Q: The target is the bacterial mRNA interferase YafO.

Target sequence: MALTAEYSHVTWDSFFQPTFAVYPELESQLQAEFITYKSTGAPSNLLGRDAPFDFPPFAVDANVQHIHVNLHFQLTWSARQENYNRTSDHYLIYTEHMWDSGRFLLMGLITPAHERMPARDTRLLSYFSEVAEDFHAS

Starting nanobody: QVQLQESGGGLVQAGGSLRLSCAASGTTLRIVAAGWYRQAPGKEREFVATITSGGRTNYADSVKGRFTISRDNAKNTVYLQMNSLKPEDTAVYYCAVALGPRRISRYWGQGTQVTVSS

In silico complex, binder last:
């Protein structure tokens, strides 16, 4: 079974292109490492904690998830460190299609996450939930 | 033990209506997305309609304006209201559901026959 991960055309200009303009090799690297990670479960120097959002309910129901990204490779995650403990302030926001298993949509690379997606302000996460909902309907 | 119960199929005259149901039971999970697909004899299975937890819908061009997908969260059930039926709508109809949230579980129904006579 082949896994796929595509960048959202709707969110590209706002939530991927600015970062990829600074780090041009990251576009293909991130996509390839995402597919490898989902296919194998193997730890990555680029991709760390992988978790769903627990709030708001709309994001939970829309299957919106995030992975911490070692952007700039400035973080040193030790080999002993569990993947859940490999954290950063840079989130890859994604979802998996509700019934086409292995079909992923990459919706944004958010940095710095503490500023742009604070727990008390769910507006951006609600936006990504709308994007995910359109993807699930496709 | 998750169970899907499809119902509402049968034989109907052209121009008539049917309402298909797909109910999930044996779980505390809820339907977070659902769709209907159909397969006529000798043809490939085709997309008919989909609905998400947020109420987004999508329809195949061949059924737009005639079919309506909906859901009843209290009954953990999704519906396909089929109006103005045509002989070309004759097929086995399959529901597809995603149960969630969190760890999404995916299920396909066994299918229900719809036959539209001219």
């Amino acid at each position: 079974m082949a896994l796929t991960a595509e960048y959202s055309h709707v969110t590209w200009d706002s939530f991927f292109q600015p970062t990829f303009a600074v780090y041009p090799e990251l576009e293909s690297q991130l996509q390839a490492e995402f597919i490898t990670y989902k296919s194998t479960g193997a730890p990555s120097n680029l991709l760390g904690r992988d978790a769903p959002f627990d709030f708001p309910p709309f994001a939970v129901d829309a299957n919106v998830q995030h992975i911490h990204v070692n952007l700039h490779f400035q973080l040193t995650w030790s080999a002993r460190q569990e993947n859940y403990n490999r954290t950063s302030d840079h989130y890859l926001i994604y979802t998996e299609h509700m019934w086409d298993s292995g079909r992923f949509l990459l919706m944004g690379l958010i940095t710095p996450a503490h500023e742009r997606m604070p727990a008390r302000d769910t507006r951006l996460l609600s936006y990504f939930s709308e994007v995910a909902e359109d993807f699930h309907a496709s | 033990q998750v169970q899907l119960q499809e119902s509402g199929g049968g034989l109907v005259q052209a121009g008539g209506s049917l309402r298909l149901s797909c109910a999930a039971s044996g779980t505390t999970l809820r339907i977070v997305a659902a769709g209907w697909y159909r397969q006529a004899p000798g043809k490939e299975r085709e997309f008919v309609a989909t609905i998400t937890s947020g109420g987004r819908t999508n329809y195949a061009d061949s059924v737009k304006g005639r079919f309506t997908i909906s859901r009843d969260n209290a009954k953990n059930t999704v519906y396909l209201q089929m109006n103005s039926l045509k002989p070309e709508d004759t097929a086995v109809y399959y529901c597809a559901v995603a149960l969630g949230p969190r760890r999404i579980s995916r299920y396909w129904g066994q299918g229900t026959q719809v036959t539209v006579s001219s």

A: All structures and binding outcomes here are computed predictions, not measurements.

Q: I'm deciding whether to order V32W/P101G/R102K. Does it bind better or worse than the starting template?

A: Far worse, by prediction. In the template, CDR1 Val32 rests on target Met98, while in CDR3, Pro101 meets target Val60 and Arg102 forms a salt bridge with target Asp54. The candidate has no reliable pose. Tryptophan's bulk or glycine's flexibility could be responsible, but the changes can't be separated.

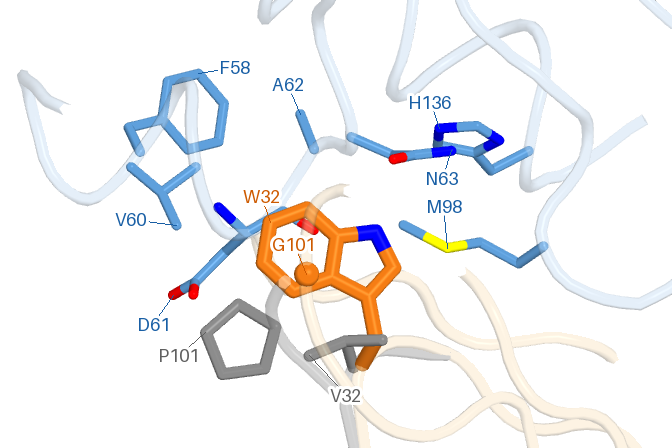
V32W and P101G overlaid on the template's pose near target Val60 and Met98, with old side chains gray, new ones orange and target residues blue. In every panel, a dashed line is a polar contact in that particular model; only those that persist from model to model count as bonds in the text.

Q: Is A33T/R56N/R102Q something I'd regret ordering?

A: Probably; predicted binding falls sharply, and the pose is uncertain. The template's CDR1 Ala33 sits against target Met98 and Trp99, and CDR2 Arg56 pairs with target Glu130 and Asp134. Neutral replacements for binder Arg56 and Arg102 cannot form salt bridges, a plausible cost on this acidic surface.

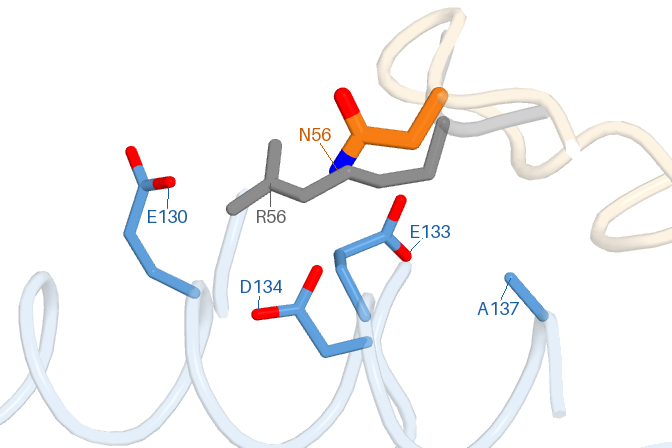
R56N overlaid on the template's pose beside target Glu130, Glu133 and Asp134.

Q: Does A33V/S53K/A98M improve on the template?

A: No, modelled binding declines steeply, with no dependable placement. Binder Ala33 and CDR3 Ala98 both touch target Met98 in the template, so enlarging them together may crowd it. The candidate also replaces CDR2 Ser53, which hydrogen-bonds to target Glu133.

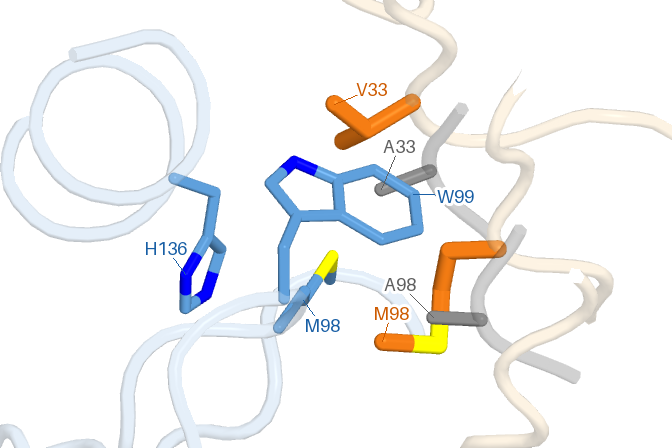
A33V and A98M with target Met98, Trp99 and His136.

Q: Does A33V/T50D bind better or worse?

A: Much worse in the prediction, and no clear pose emerges. The template's CDR2 Thr50 lies against target Trp99 and Ala137. Aspartate would put a charge on that largely nonpolar patch, though binder Val33 may share the blame.

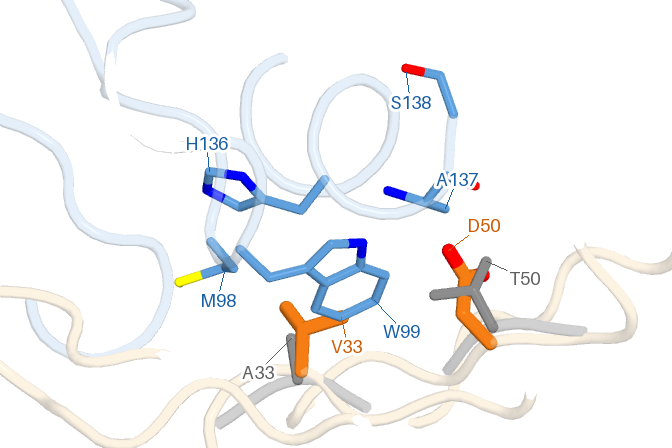
A33V and T50D overlaid on the template's pose near target Met98, Trp99 and Ala137.

Q: Would I regret ordering G35S/I104L?

A: No, it improves predicted binding and becomes the template. CDR1 Gly35 only grazes target Trp99, whereas serine packs against it and adds a hydrogen bond. CDR3 Ile104 has little contact, and leucine makes none consistently. Elsewhere, binder Arg102 gains contacts with target Pro52, Phe53 and Val60, while binder Arg106 loses its salt bridge to target Glu96. Neither change can take sole credit.

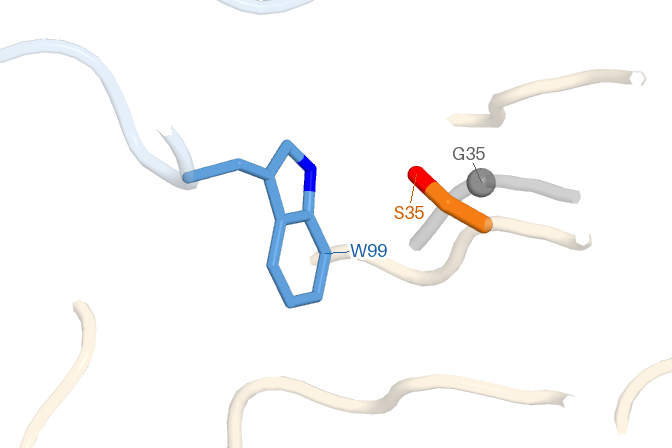
G35S beside target Trp99.

Q: Does A33M/R106Y improve on this template?

A: No, predicted binding is on a par, so the template stays. Binder Met33 keeps alanine's contacts and extends to target Glu133 and His136. In CDR3, Tyr106 lies against target Met98 and Trp99 but lacks arginine's hydrogen bonds. The pose shifts, giving framework Tyr37 and Phe47 new contacts, while binder Ser35 loses its hydrogen bond to target Trp99 and binder Arg30 its salt bridge to target Asp61. Gains and losses seem to cancel.

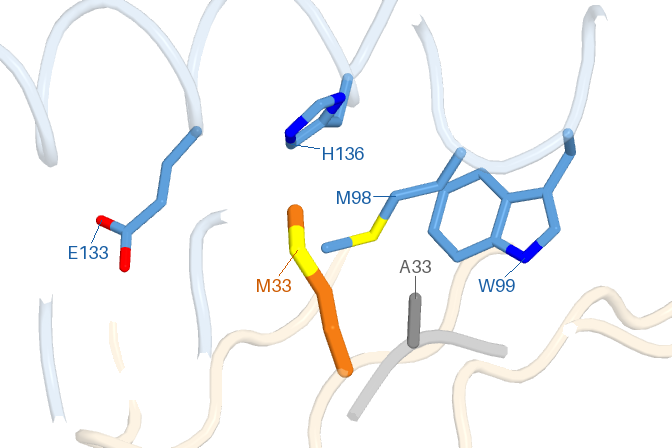
A33M with target Met98, Trp99, Glu133 and His136.

Q: Is A33M/S35G/R106Y better or worse than the template?

A: Better; computed binding improves, and this becomes the template. Binder Met33 and Tyr106 again cover target Met98 and Trp99 in a shifted pose. Framework Tyr37 packs against that tryptophan and hydrogen-bonds to the backbone of target His136 and Ser138. Only S35G separates this from the previous candidate, so glycine is preferred in this setting, perhaps because it leaves the framework room to settle.

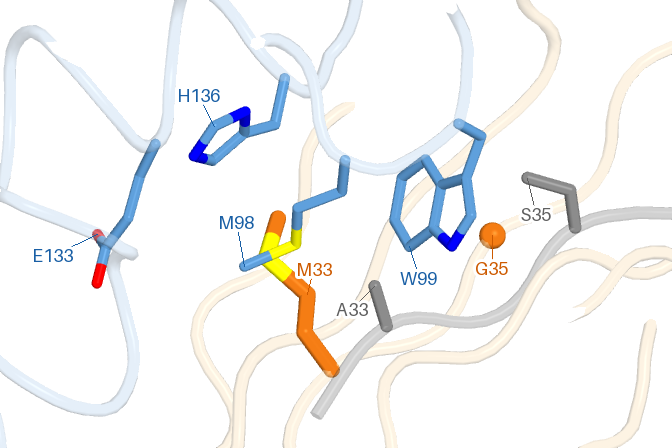
A33M and S35G with target Met98, Trp99 and His136.

Q: Is M33V/Y106N an order I'd regret?

A: Probably; predicted binding gets much worse. Binder Val33 touches target Asp61 and Trp99 but no longer Met98 or His136. Binder Asn106 trades tyrosine's packing for a hydrogen bond to the backbone of target Met98. Contacts with target Ala137 and Ser138 also fall away, suggesting that the smaller side chains support this arrangement poorly.

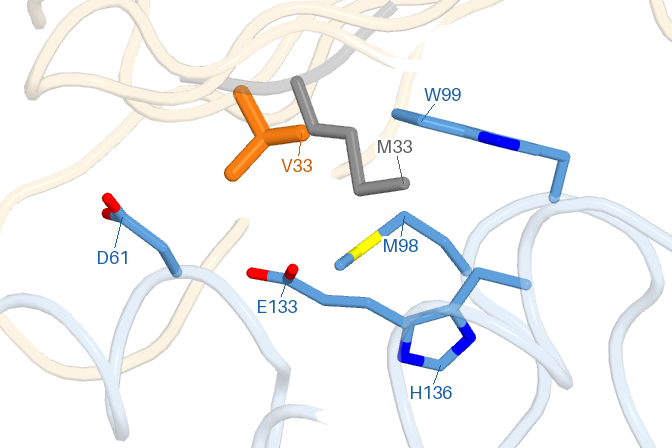
M33V with target Asp61, Met98, Trp99 and His136.

Q: Does T52D/A96S/R102K improve binding?

A: No, a large decline is predicted, with no trustworthy pose. CDR2 Thr52 rests on target Glu133, which would probably repel aspartate. CDR3 Ala96 touches target Trp99, where polar serine may fit less well. Binder Arg102 has only marginal contact in this template, making it a less obvious suspect.

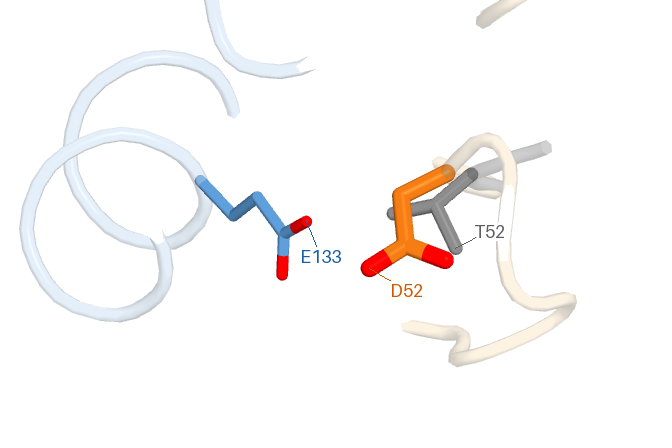
T52D overlaid on the template's pose beside target Glu133.

Q: Does M33L alone bind better or worse?

A: Far worse by prediction, and the candidate cannot be placed reliably. Binder Met33 fits among target Met98, Trp99 and His136. Leucine is also hydrophobic, but branched and shorter, so shape and flexibility appear to matter here.

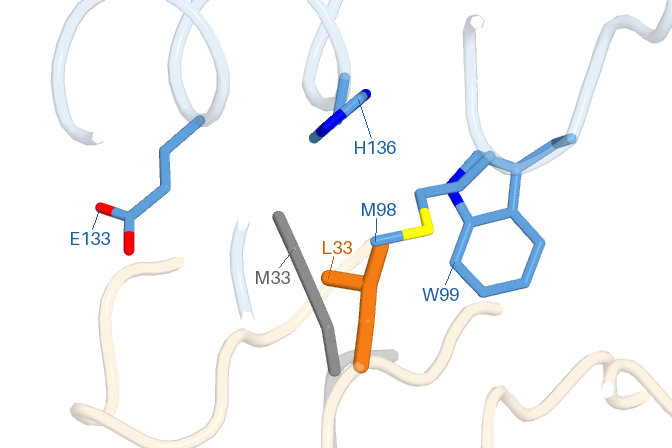
M33L with target Met98, Trp99, Glu133 and His136.

Q: Would I regret M33A/A34G/Y106K?

A: Probably; modelled binding gets worse. Binder Ala33 keeps target Met98 and Trp99 but misses His136. Binder Lys106 contacts target Met98 but not Trp99, and CDR1 position 34 remains peripheral. Some polar contacts appear, including binder Arg30's salt bridge to target Asp61, but they apparently fail to offset the lost packing and framework Tyr37's lost hydrogen bonds.

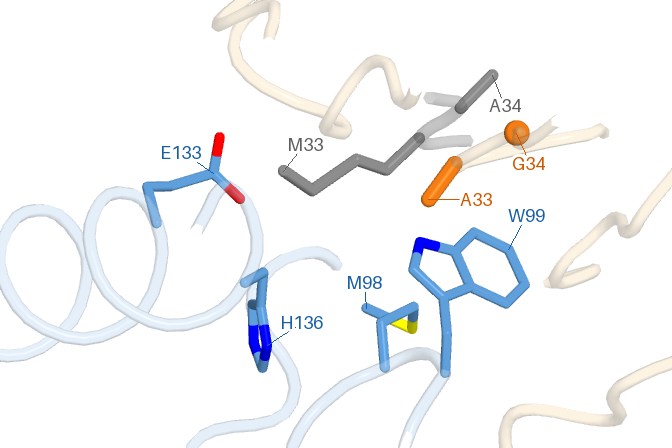
M33A and A34G with target Met98, Trp99 and His136.

Q: Compared with the template, does T52S improve binding?

A: Yes, predicted binding improves, and the change is carried forward. Binder Ser52 touches target Glu133 just as threonine does. The gains lie elsewhere: binder Ser53, Arg56 and Leu104 now pack against target Asp61, Glu130 and Asn63, respectively. Removing a methyl group may let the loops settle closer, though the local contact doesn't explain it.

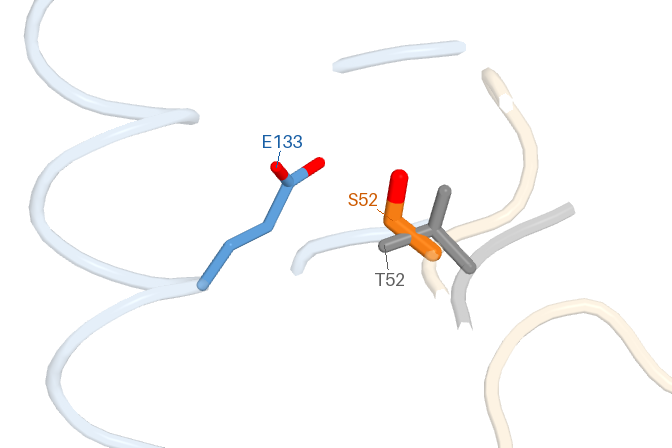
T52S beside target Glu133.

Q: Is T50D/S53D/Y107W better or worse?

A: Worse; expected binding drops steeply, leaving the pose unresolved. Binder Ser53 now hydrogen-bonds to target Asp61, so aspartate there would face a like charge. Binder Asp50 again puts charge near target Trp99 and Ala137. CDR3 Tyr107 only brushes the target, and the effect of replacing it is unclear.

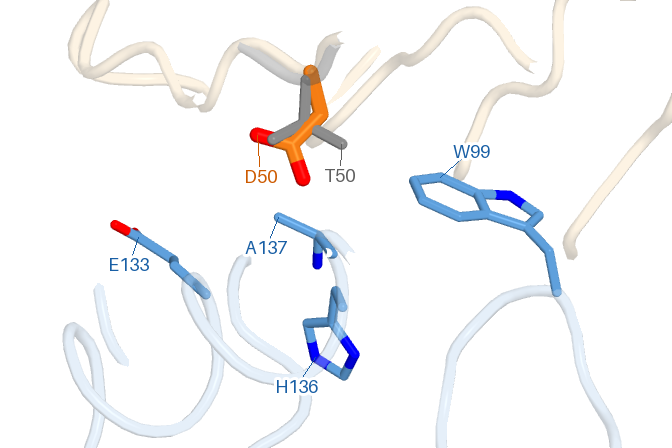
T50D overlaid on the template's pose near target Trp99 and Ala137.

Q: Is M33Y/S52T/R102Y something I'd regret?

A: Probably; computed binding is far worse, with no convincing pose. A rigid tyrosine ring may not fit where binder Met33 now lies among target Met98, Glu133 and His136. S52T also undoes a favorable change, while binder Arg102 has little contact to lose.

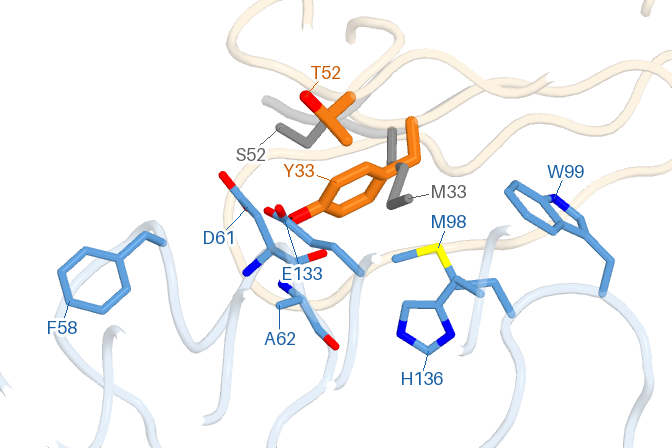
M33Y and S52T with target Met98, Trp99, Glu133 and His136.

Q: Does G35P improve on the template?

A: No, predicted binding declines greatly. Binder Pro35 gains packing against target Trp99, but framework Tyr37 loses both that tryptophan and its hydrogen bonds to target His136 and Ser138. Proline may distort the strand or take up room that this arrangement needs.

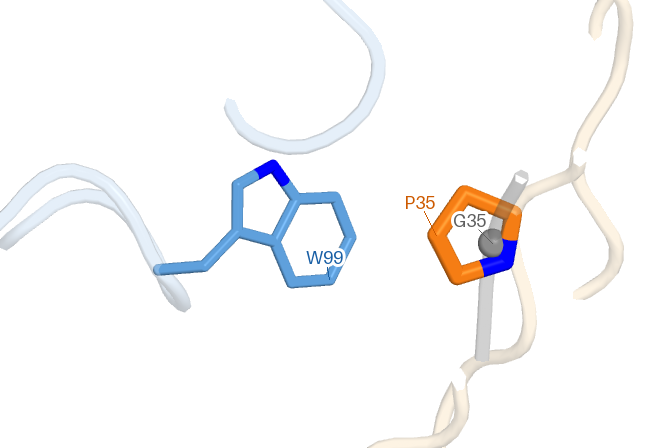
G35P beside target Trp99.

Q: Does S53G/Y106L bind better or worse?

A: Much worse in the prediction, with no settled placement. In the template, binder Ser53 hydrogen-bonds to target Asp61, while binder Tyr106 hydrogen-bonds to target Asn63 and leans on Met98. Both replacements lack a hydroxyl, so either loss could contribute.

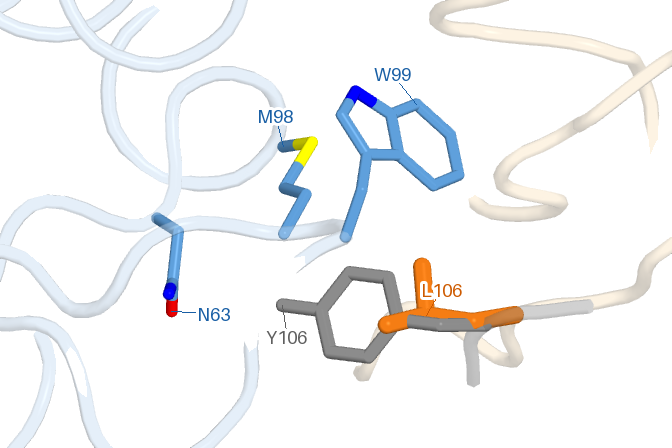
Y106L with target Asn63, Met98 and Trp99.

Q: Which design comes out best overall?

A: The one carrying A33M/T52S/I104L/R106Y, which has a confidently modelled interface and is predicted to bind far better than the starting nanobody.

Its sequence: QVQLQESGGGLVQAGGSLRLSCAASGTTLRIVMAGWYRQAPGKEREFVATISSGGRTNYADSVKGRFTISRDNAKNTVYLQMNSLKPEDTAVYYCAVALGPRRLSYYWGQGTQVTVSS

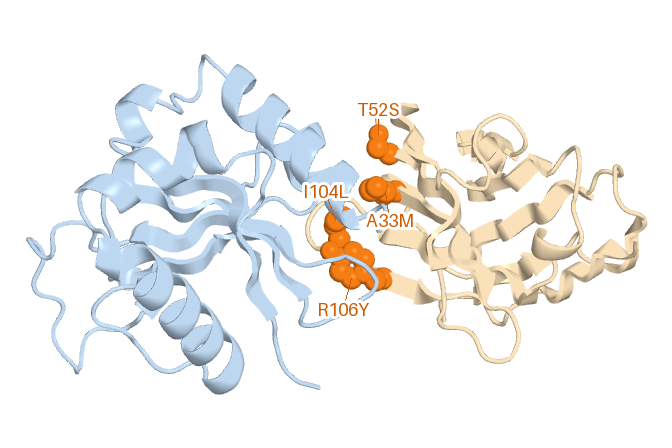
The final complex, with the target pale blue, the binder pale orange and side chains that differ from the start as orange spheres.

Q: What does this target want from a binder?

A: The predictions favor nonpolar and aromatic cover for target Met98 and Trp99. Binder Met33, Ala98 and Tyr106 meet the methionine, while binder Tyr37, Thr50, Ala96 and Trp108 surround the tryptophan. Position 33 does best with flexible, unbranched methionine, alongside tyrosine at 106, though their benefit is only seen jointly and with glycine at 35. That arrangement has framework Tyr37 and Phe47 holding the target's His136 to Ser138 stretch.

Toward the acidic residues, they favor small hydroxyl side chains and a positive charge: binder Ser52 against target Glu133, binder Ser53 against target Asp61, and binder Arg56 pairing with target Glu133 and Asp134.

They most clearly disfavor leucine at binder position 33 and proline at 35. Candidates with aspartate at 50, 52 or 53, or with valine, threonine or tyrosine at 33, also fare poorly, although those changes always come with others.